# Designing a minibinder for a bacterial DUF1415 domain-containing protein

The starting design is a 64-residue minibinder whose two helices lie against a mostly helical face of the target, a bacterial DUF1415 domain-containing protein.

Target: MDASEAEAIDATRQWVETHIIADNLCPFAAREMARNSIQYAVVPGAGLERCLQALGDELLNLDANRDAETTLVIFKDGFRDFDTYLELLDYAEALLEMQGYEGIYQLASFHPEYVFEDTEEDDAANYTNRSPYPMLHLLRESSVEAAINAYAGDVEEVPGRNEELMRERGVELLVSRLKACAHAARQADKQG

Starting design: EKMSEEEIQQLIYKVDFKFQILILLLQKLMDSEDNGEDDEELEEEFDSIMEEVYELLREARRQQ

Folding the sequences together gives this model.
């Protein structure tokens, strides 16, 4: 694994721990981090075919590896433009259906410049889905169902609660939080 | 030198996957034409993948 791949993984782990889990944005994530069952897959390069190939390979990996609960597919070099990333997501959803995985796996989207359809670009609510790198989160439908069943609160309120919390935190804090993830990863790689 | 059985299976997997991508691109191209749009970038991507399939098969024949 080269240093830039390690940096991407480290930044993403920091993001999961200090943002996703710390603010309880995903009820699923805390358990999977503690169980060390999150896989991180880094995709070098920017080509659509390469990224879809990596996605297909990681779906096969999840089929073969029951110890892995979920995978974050990290696009290290490509899809930094959000509109281009959304095109990738459209292809990724179609590929998942074509390979017969509808109802077995689902995709969650994360991107550094994520914007919900009903928000402005500068809305803090967007930070529920902003990440250090463009990525796709591969989830088992069975794992999502298990997390929902184990969730003590009302899962339907999670999106609205998350949006409100991000607005309370404010964009300035959230920008600094994401930048800190990348900075920490660079410092760790230089010393390690 | 002849391809091993493992190399043949890898070739089949690569070609099969490229055709899956071509089908997805074709669907997008057909949707663009139905809307009266011309998506040159999608056409270039489609053609590029077709060329890669031809190159893979040509290289496989060289190793026969």
């Amino acid at each position: 694994m080269d240093a830039s791949e390690a940096e991407a993984i480290d930044a993403t782990r920091q993001w999961v721990e200090t943002h996703i889990i710390a603010d309880n944005l995903c009820p699923f994530a805390a358990r999977e981090m503690a169980r060390n069952s999150i896989q991180y897959a880094v995709v070098p390069g920017a080509g659509l075919e390469r990224c879809l190939q990596a996605l297909g390979d990681e779906l096969l990996n999840l089929d073969a590896n029951r110890d892995a609960e979920t995978t974050l597919v990290i696009f290290k070099d490509g899809f930094r433009d959000f509109d281009t990333y959304l095109e990738l997501l459209d292809y990724a959803e179609a590929l998942l259906e074509m390979q017969g995985y509808e109802g077995i796996y689902q995709l969650a989207s994360f991107h550094p410049e994520y914007v919900f359809e009903d928000t402005e670009e500068d809305d803090a609510a967007n930070y529920t889905n902003r990440s250090p790198y463009p990525m796709l989160h591969l989830l088992r439908e069975s794992s999502v169902e298990a997390a929902i069943n184990a969730y003590a609160g009302d899962v339907e309120e999670v999106p609205g609660r998350n949006e409100e919390l991000m607005r309370e935190r404010g964009v300035e804090l959230l920008v600094s939080r994401l930048k800190a993830c990348a900075h920490a990863a660079r410092q760790a790689d230089k010393q390690g | 030198e002849k391809m091993s059985e493992e190399e043949i299976q890898q070739l089949i997997y690569k070609v099969d996957f490229k055709f899956q991508i071509l089908i997805l691109l074709l669907q997008k191209l057909m949707d663009s034409e139905d809307n009266g749009e011309d998506d040159e970038e999608l056409e270039e991507e489609f053609d590029s993948i077709m060329e890669e399939v031809y190159e893979l098969l040509r290289e496989a024949r060289r190793q026969q």

The binder's first helix makes most of the contacts, running across target Leu52, Tyr91, Leu95 and Met98, while the second meets target Glu49. All structures and outcomes here are computed, and none has been checked by experiment. Mutations are always in the binder, and each mutant is compared with the current lead, initially the starting design.

1. Problem: Binder Phe17 packs against target Leu52, Gln53 and Leu95, and binder Lys28 against target Tyr91. What do Phe17Val and Lys28Arg do? Solution: Predicted affinity is about the same, and the lead stays. Val17 touches only target Gln53, while Arg28 adds a salt bridge to target Asp90, perhaps offsetting the lost packing.

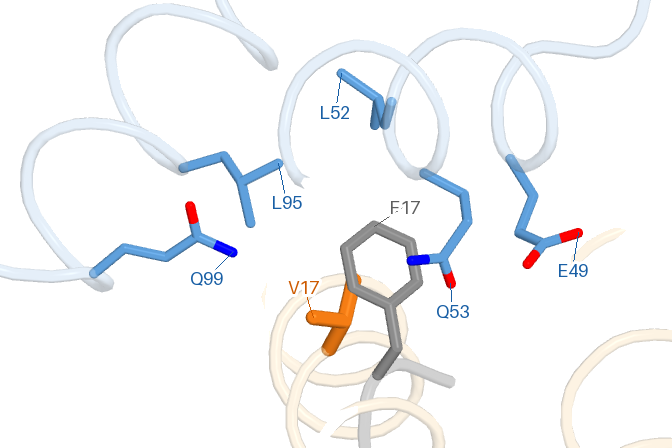
Phe17Val near target Leu52, Gln53 and Leu95, with the old side chain gray, the new one orange and target residues blue. Throughout, dashed lines are the polar contacts of just the one model drawn; the description keeps to bonds found in a majority of the models.

2. Problem: Binder Leu24 rests on target Tyr91, Leu95 and Met98, and binder Ile49 on target Glu49. How do Phe17Asn, Leu24Met and Ile49Met fare? Solution: Predicted affinity is lower, with no reliable placement of the binder. Polar asparagine may suit the leucines around position 17 poorly.

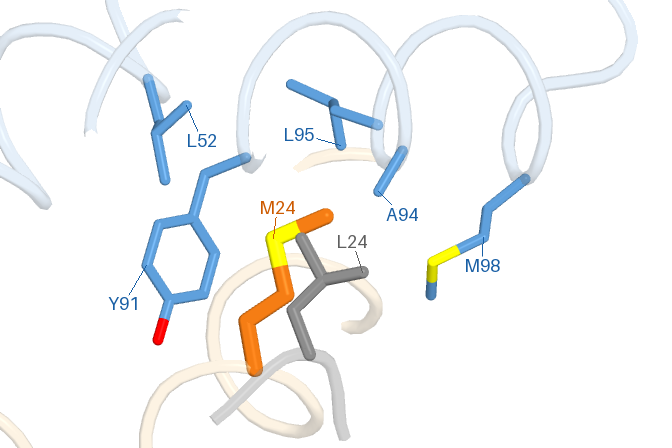
Leu24Met beside target Tyr91, Leu95 and Met98.

3. Problem: Binder Gln20 contacts target Met98, binder Leu42 grazes target Tyr91, and binder Glu52 sits near the like-charged target Glu49. What follows from Gln20Tyr, Leu42Ile and Glu52Val? Solution: The set is computed to be unfavorable, and the pose is uncertain. Tyrosine could crowd position 20, outweighing any relief of repulsion.

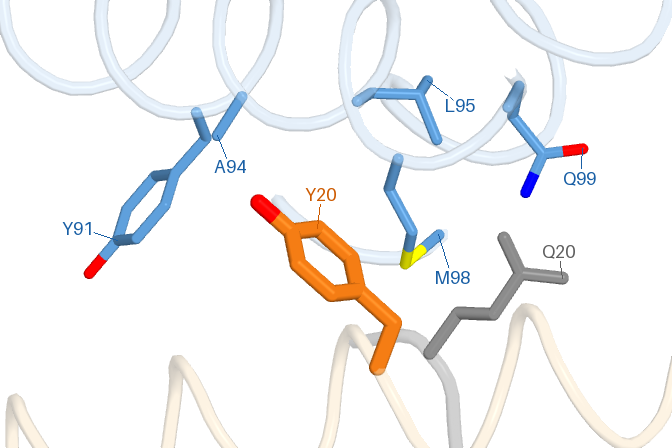
Gln20Tyr near target Leu95, Met98 and Gln99.

4. Problem: Binder Ile21 covers target Leu52, and binder Leu24 and Leu25 meet target Tyr91. What about Ile21Asn, Leu24Met and Leu25Ile? Solution: This is a poorer predicted binder, with no dependable pose. Asn21 may weaken the nonpolar contact, though Met24, shared with mutant 2, is also suspect.

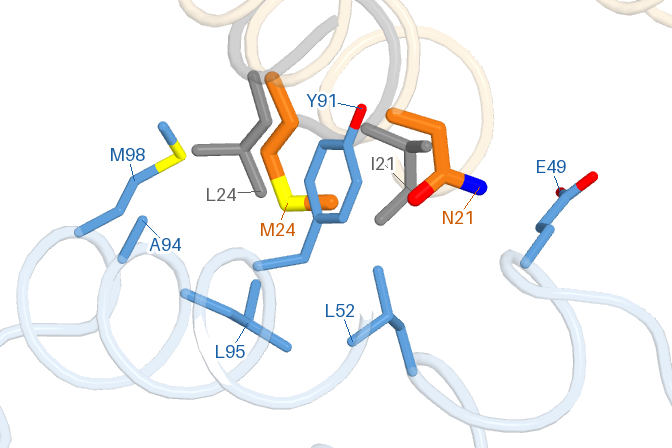
Leu24Met and Ile21Asn, laid onto the earlier pose, near target Leu52, Tyr91 and Leu95.

5. Problem: Binder Lys18 forms a salt bridge with target Glu49, and binder Leu42 brushes target Tyr91. What do Lys18Glu and Leu42Lys bring? Solution: They bring a predicted loss and an unresolved pose. The charge reversal plausibly turns attraction into repulsion.

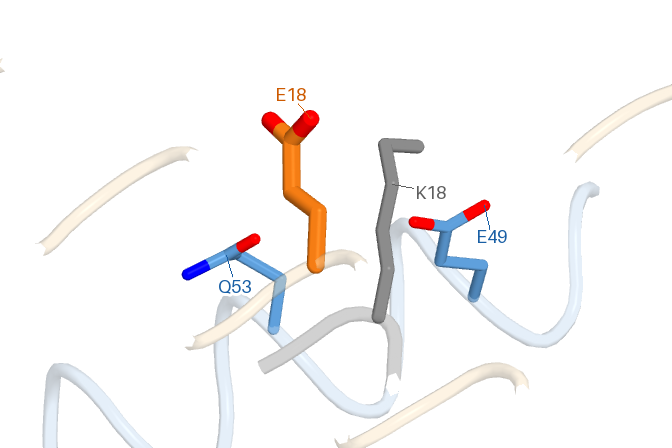
Lys18Glu, laid onto the earlier pose, near target Glu49 and Gln53.

6. Problem: Binder Tyr13 hydrogen-bonds to target Gln53 and Asp57, and binder Gln20 leans on target Met98. How do Tyr13Phe and Gln20Asn compare? Solution: Predicted affinity is higher, and this mutant becomes the current lead. Phe13 packs against target Gly56, Leu60, Gln99 and Tyr101, while Asn20 keeps its contact and hydrogen-bonds to target Gln99. Binder Phe17 shifts toward target Gly56, and binder Lys18 loses its salt bridge. Shedding the hydroxyl may let the ring settle into a less polar site, though either mutation could drive the gain.

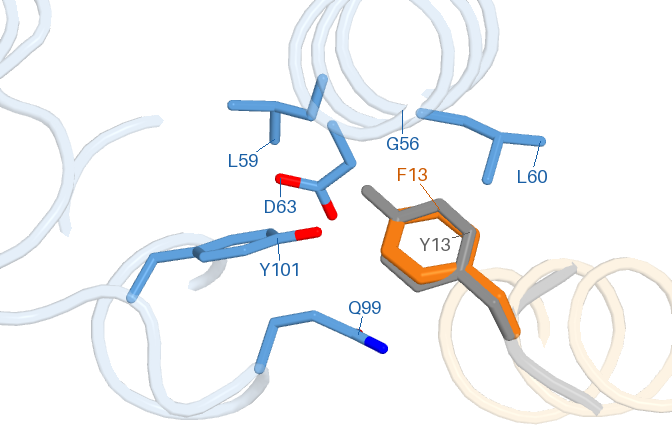
Tyr13Phe near target Gly56, Leu60 and Tyr101, with the old binder laid onto the new pose.

7. Problem: Binder Phe13 occupies that site, Lys18 now hydrogen-bonds to target Gln53, and binder Leu25 skims target Leu48. What do Phe13Ile, Lys18Arg and Leu25Tyr do? Solution: They are predicted to diminish binding. Arg18 gains a salt bridge to target Asp57, and Tyr25 reaches target Leu48, Glu49 and Tyr91, but Ile13 retains only target Leu60. The ring's broad coverage probably matters more than the additions.

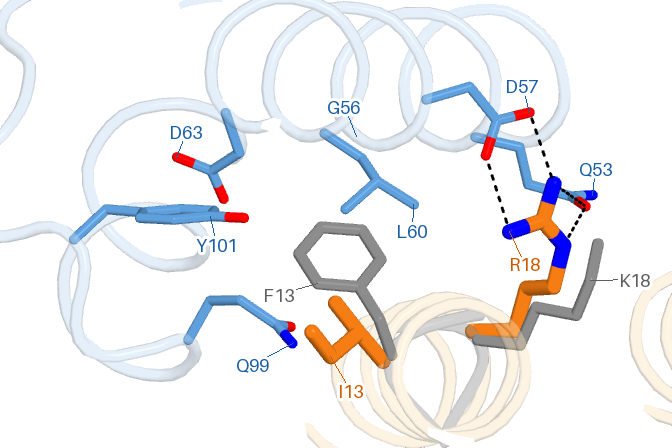
Phe13Ile and Lys18Arg near target Gln53, Asp57 and Leu60.

8. Problem: Binder Phe13 lies by target Leu60, binder Lys28 pairs with target Glu87, and binder Ile49 touches target Glu49. What follows from Phe13Val, Lys28Asn and Ile49Ser? Solution: Predicted affinity is far lower, and no convincing pose emerges. All three side chains shrink, probably giving up packing and a salt bridge together.

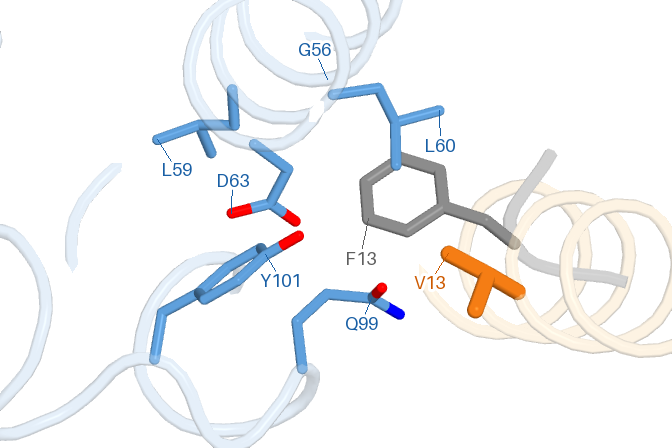
Phe13Val near target Gly56, Leu60 and Tyr101.

9. Problem: Binder Phe17 contacts target Gly56, Leu59, Leu95 and Gln99, alongside binder Phe13, while binder Leu25 skims target Leu48. How do Phe13Leu, Phe17Tyr and Leu25His fare? Solution: The predicted loss is large, and the placement is unreliable. Losing the ring at position 13 is again a possible cause.

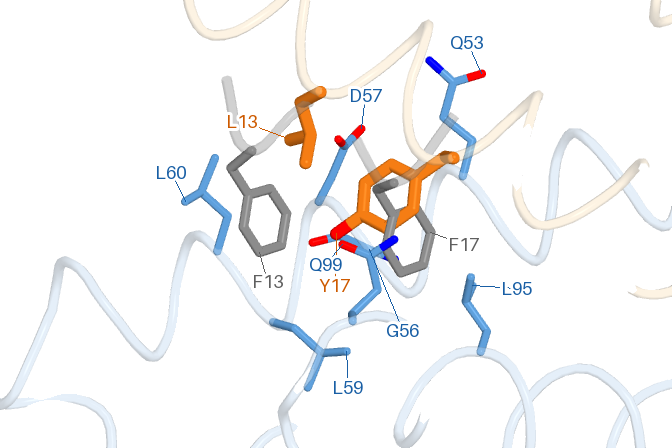
Phe17Tyr and Phe13Leu near target Gly56, Leu60 and Leu95.

10. Problem: Binder Phe17 and Leu24 share target Leu95, and binder Lys18 bonds to target Gln53. What about Phe17Tyr, Lys18His and Leu24Tyr? Solution: The combination is computed to be strongly unfavorable, without a trustworthy pose. Tyr24 may be too bulky, and His18 may miss the hydrogen bond.

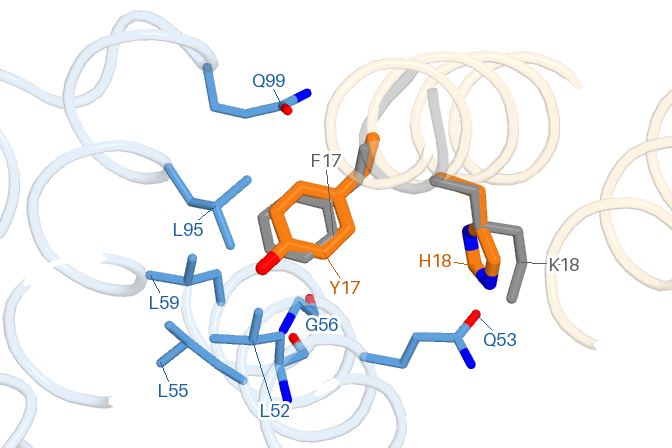
Phe17Tyr and Lys18His, laid onto the earlier pose, near target Gln53, Gly56 and Leu95.

11. Problem: Binder Phe17 faces target Gly56, binder Leu25 grazes target Leu48, and binder Glu52 hydrogen-bonds to target Gln53. What do Phe17Tyr, Leu25Ile and Glu52Asp do? Solution: Predicted binding is essentially unchanged, so the lead stands. Tyr17 hydrogen-bonds to the backbone of target Leu52 and Gly56, Ile25 brushes target Tyr91, and Asp52 keeps its hydrogen bond. Tyrosine can apparently fit, which casts suspicion on its companions in mutants 9 and 10.

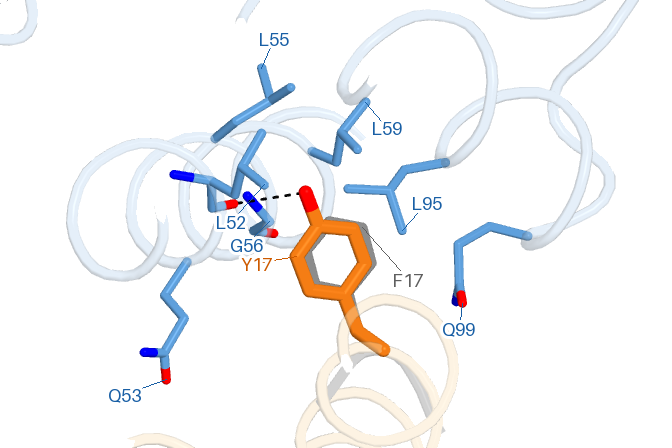
Phe17Tyr near target Leu52, Gly56 and Leu95.

12. Problem: Binder Phe17 packs on target Leu59 and Leu95, and binder Glu52 bonds to target Gln53. What do Phe17Glu and Glu52Gly bring? Solution: This is a much poorer predicted binder, with no settled pose. Burying a charge among leucines is likely costly, and glycine may loosen the second helix.

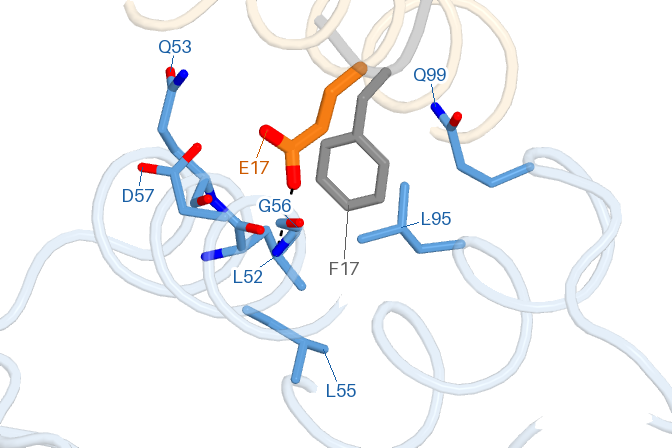
Phe17Glu near target Leu52, Gly56 and Leu95.

13. Problem: Binder Phe17 sits over target Gly56 and Leu95, binder Asp31 has no steady contact, and binder Glu45 lies against target Glu49. How do Phe17Leu, Asp31Lys and Glu45Gln compare? Solution: They are predicted to boost binding greatly, and all three enter the current lead. Leu17 contacts target Gly56, Leu95 and Gln99, Lys31 stays free, and Gln45 hydrogen-bonds to the backbone of target Glu49. Binder Glu52 also gains a salt bridge to target Arg50. Removing acids may ease repulsion from this acidic face, but no single mutation is isolated.

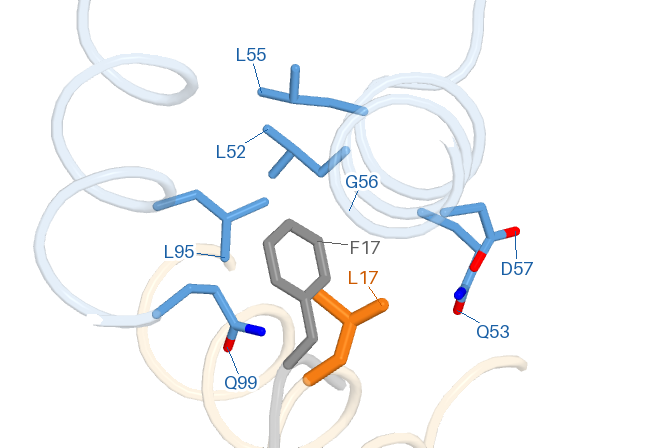
Phe17Leu near target Gly56, Leu95 and Gln99.

14. Problem: Binder Asp16 grazes target Gln99, binder Lys28 meets target Leu48, Glu87 and Tyr91, and binder Arg62 has no steady partner. What follows from Asp16Lys, Lys28Ala and Arg62Ala? Solution: Predicted affinity holds about level, and the lead is kept. Lys16 makes only glancing contact, and Ala28 retains only target Tyr91. Binder Lys31 takes over the salt bridge to target Glu87, possibly compensating.

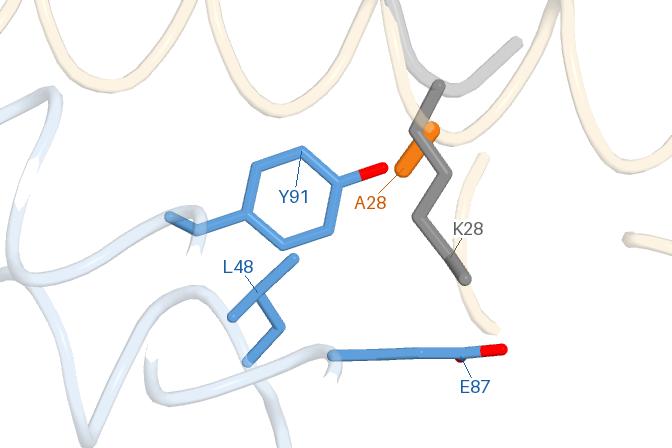
Lys28Ala near target Leu48, Glu87 and Tyr91.

15. Problem: Binder Lys28 and Glu52 form salt bridges to target Glu87 and Arg50, respectively. What about Lys28Ala with Glu52Thr? Solution: The result is a predicted loss. Ala28 keeps target Tyr91, and Thr52 has no steady contact. Both bridges vanish without replacement, which may explain the difference from mutant 14.

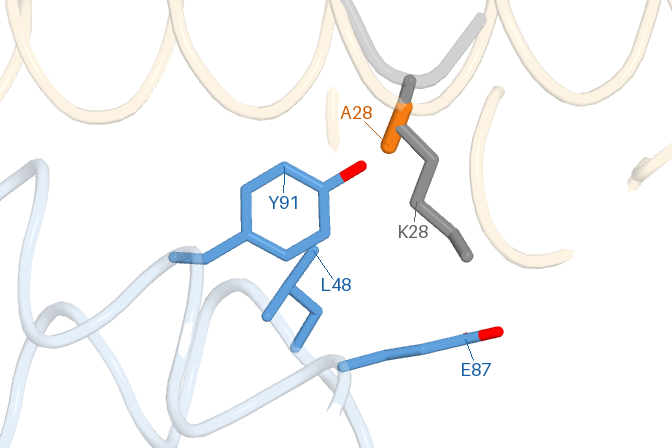
Lys28Ala beside target Leu48, Glu87 and Tyr91.

16. Problem: Binder Asp16 and Ser48 lightly touch target Gln99 and Arg50, respectively. How do Asp16Lys and Ser48Asp fare? Solution: Predicted affinity is lower. Lys16 packs on target Gln99, Asp48 finds no partner, and binder Glu52 trades its salt bridge for a position near target Glu49. Since mutant 14 tolerates Lys16, the added acid is the likelier cause.

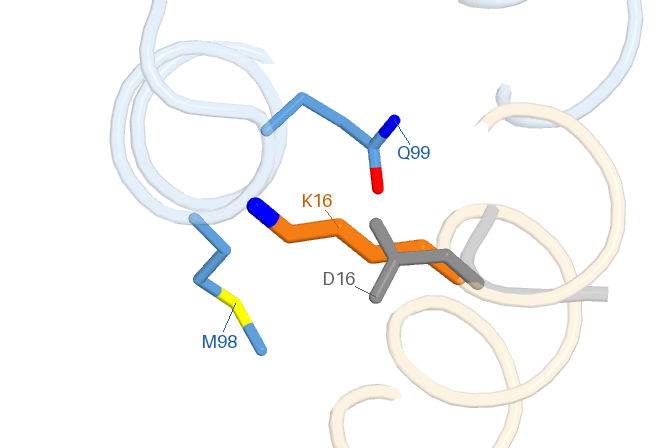
Asp16Lys near target Met98 and Gln99.

17. Problem: Binder Gln9, Gln10 and Lys14 make no steady target contacts. What do Gln9Lys, Gln10Val and Lys14Gln do? Solution: They give a predicted gain and become part of the current lead. Gln14 hydrogen-bonds to target Gln53 and Asp57, Val10 brushes target Leu60, and Lys9 stays free. The new hydrogen bonds are a plausible reason, though the mutations are tested only together.

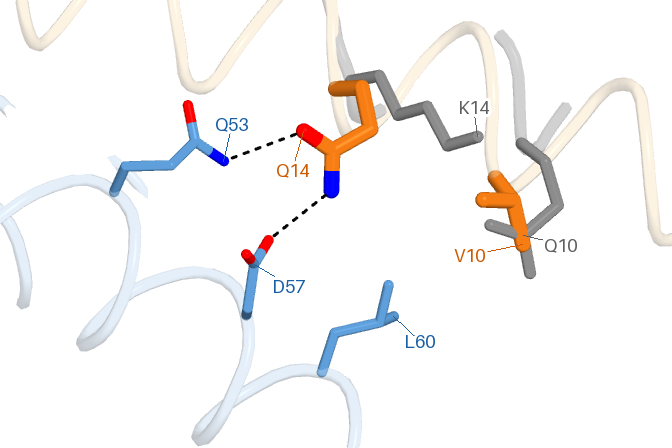
Lys14Gln and Gln10Val near target Gln53, Asp57 and Leu60.

Mutant 17 is the best design overall, a far better predicted binder than the start, with a confidently modelled interface. It carries Gln9Lys, Gln10Val, Tyr13Phe, Lys14Gln, Phe17Leu, Gln20Asn, Asp31Lys and Glu45Gln.

Final design: EKMSEEEIKVLIFQVDLKFNILILLLQKLMKSEDNGEDDEELEEQFDSIMEEVYELLREARRQQ

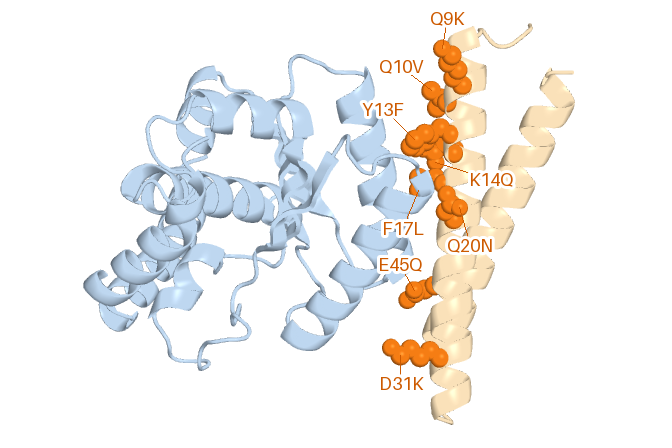
The final complex, with the target pale blue, the binder pale orange and side chains that differ from the start as orange spheres.

The predictions favor a nonpolar stripe along the binder's first helix: phenylalanine at 13 against target Gly56, Leu60 and Tyr101, leucine at 17 against target Leu95, isoleucine at 21 against target Leu52, and leucine at 24 against target Tyr91, Leu95 and Met98. Around it they favor neutral hydrogen-bonding amides, with binder Gln14 at target Gln53 and Asp57, binder Asn20 at target Gln99, and binder Gln45 at the backbone of target Leu48 and Glu49. Binder Lys18 reaches target Gln53, and a lysine at 28 or 31 pairs with target Glu87.

Although the evidence comes from combined mutations, the predictions argue against aliphatic replacements for binder Phe13, asparagine or glutamate at 17, asparagine at 21, replacing Leu24, and added acids at 17, 18 or 48 facing this already acidic target.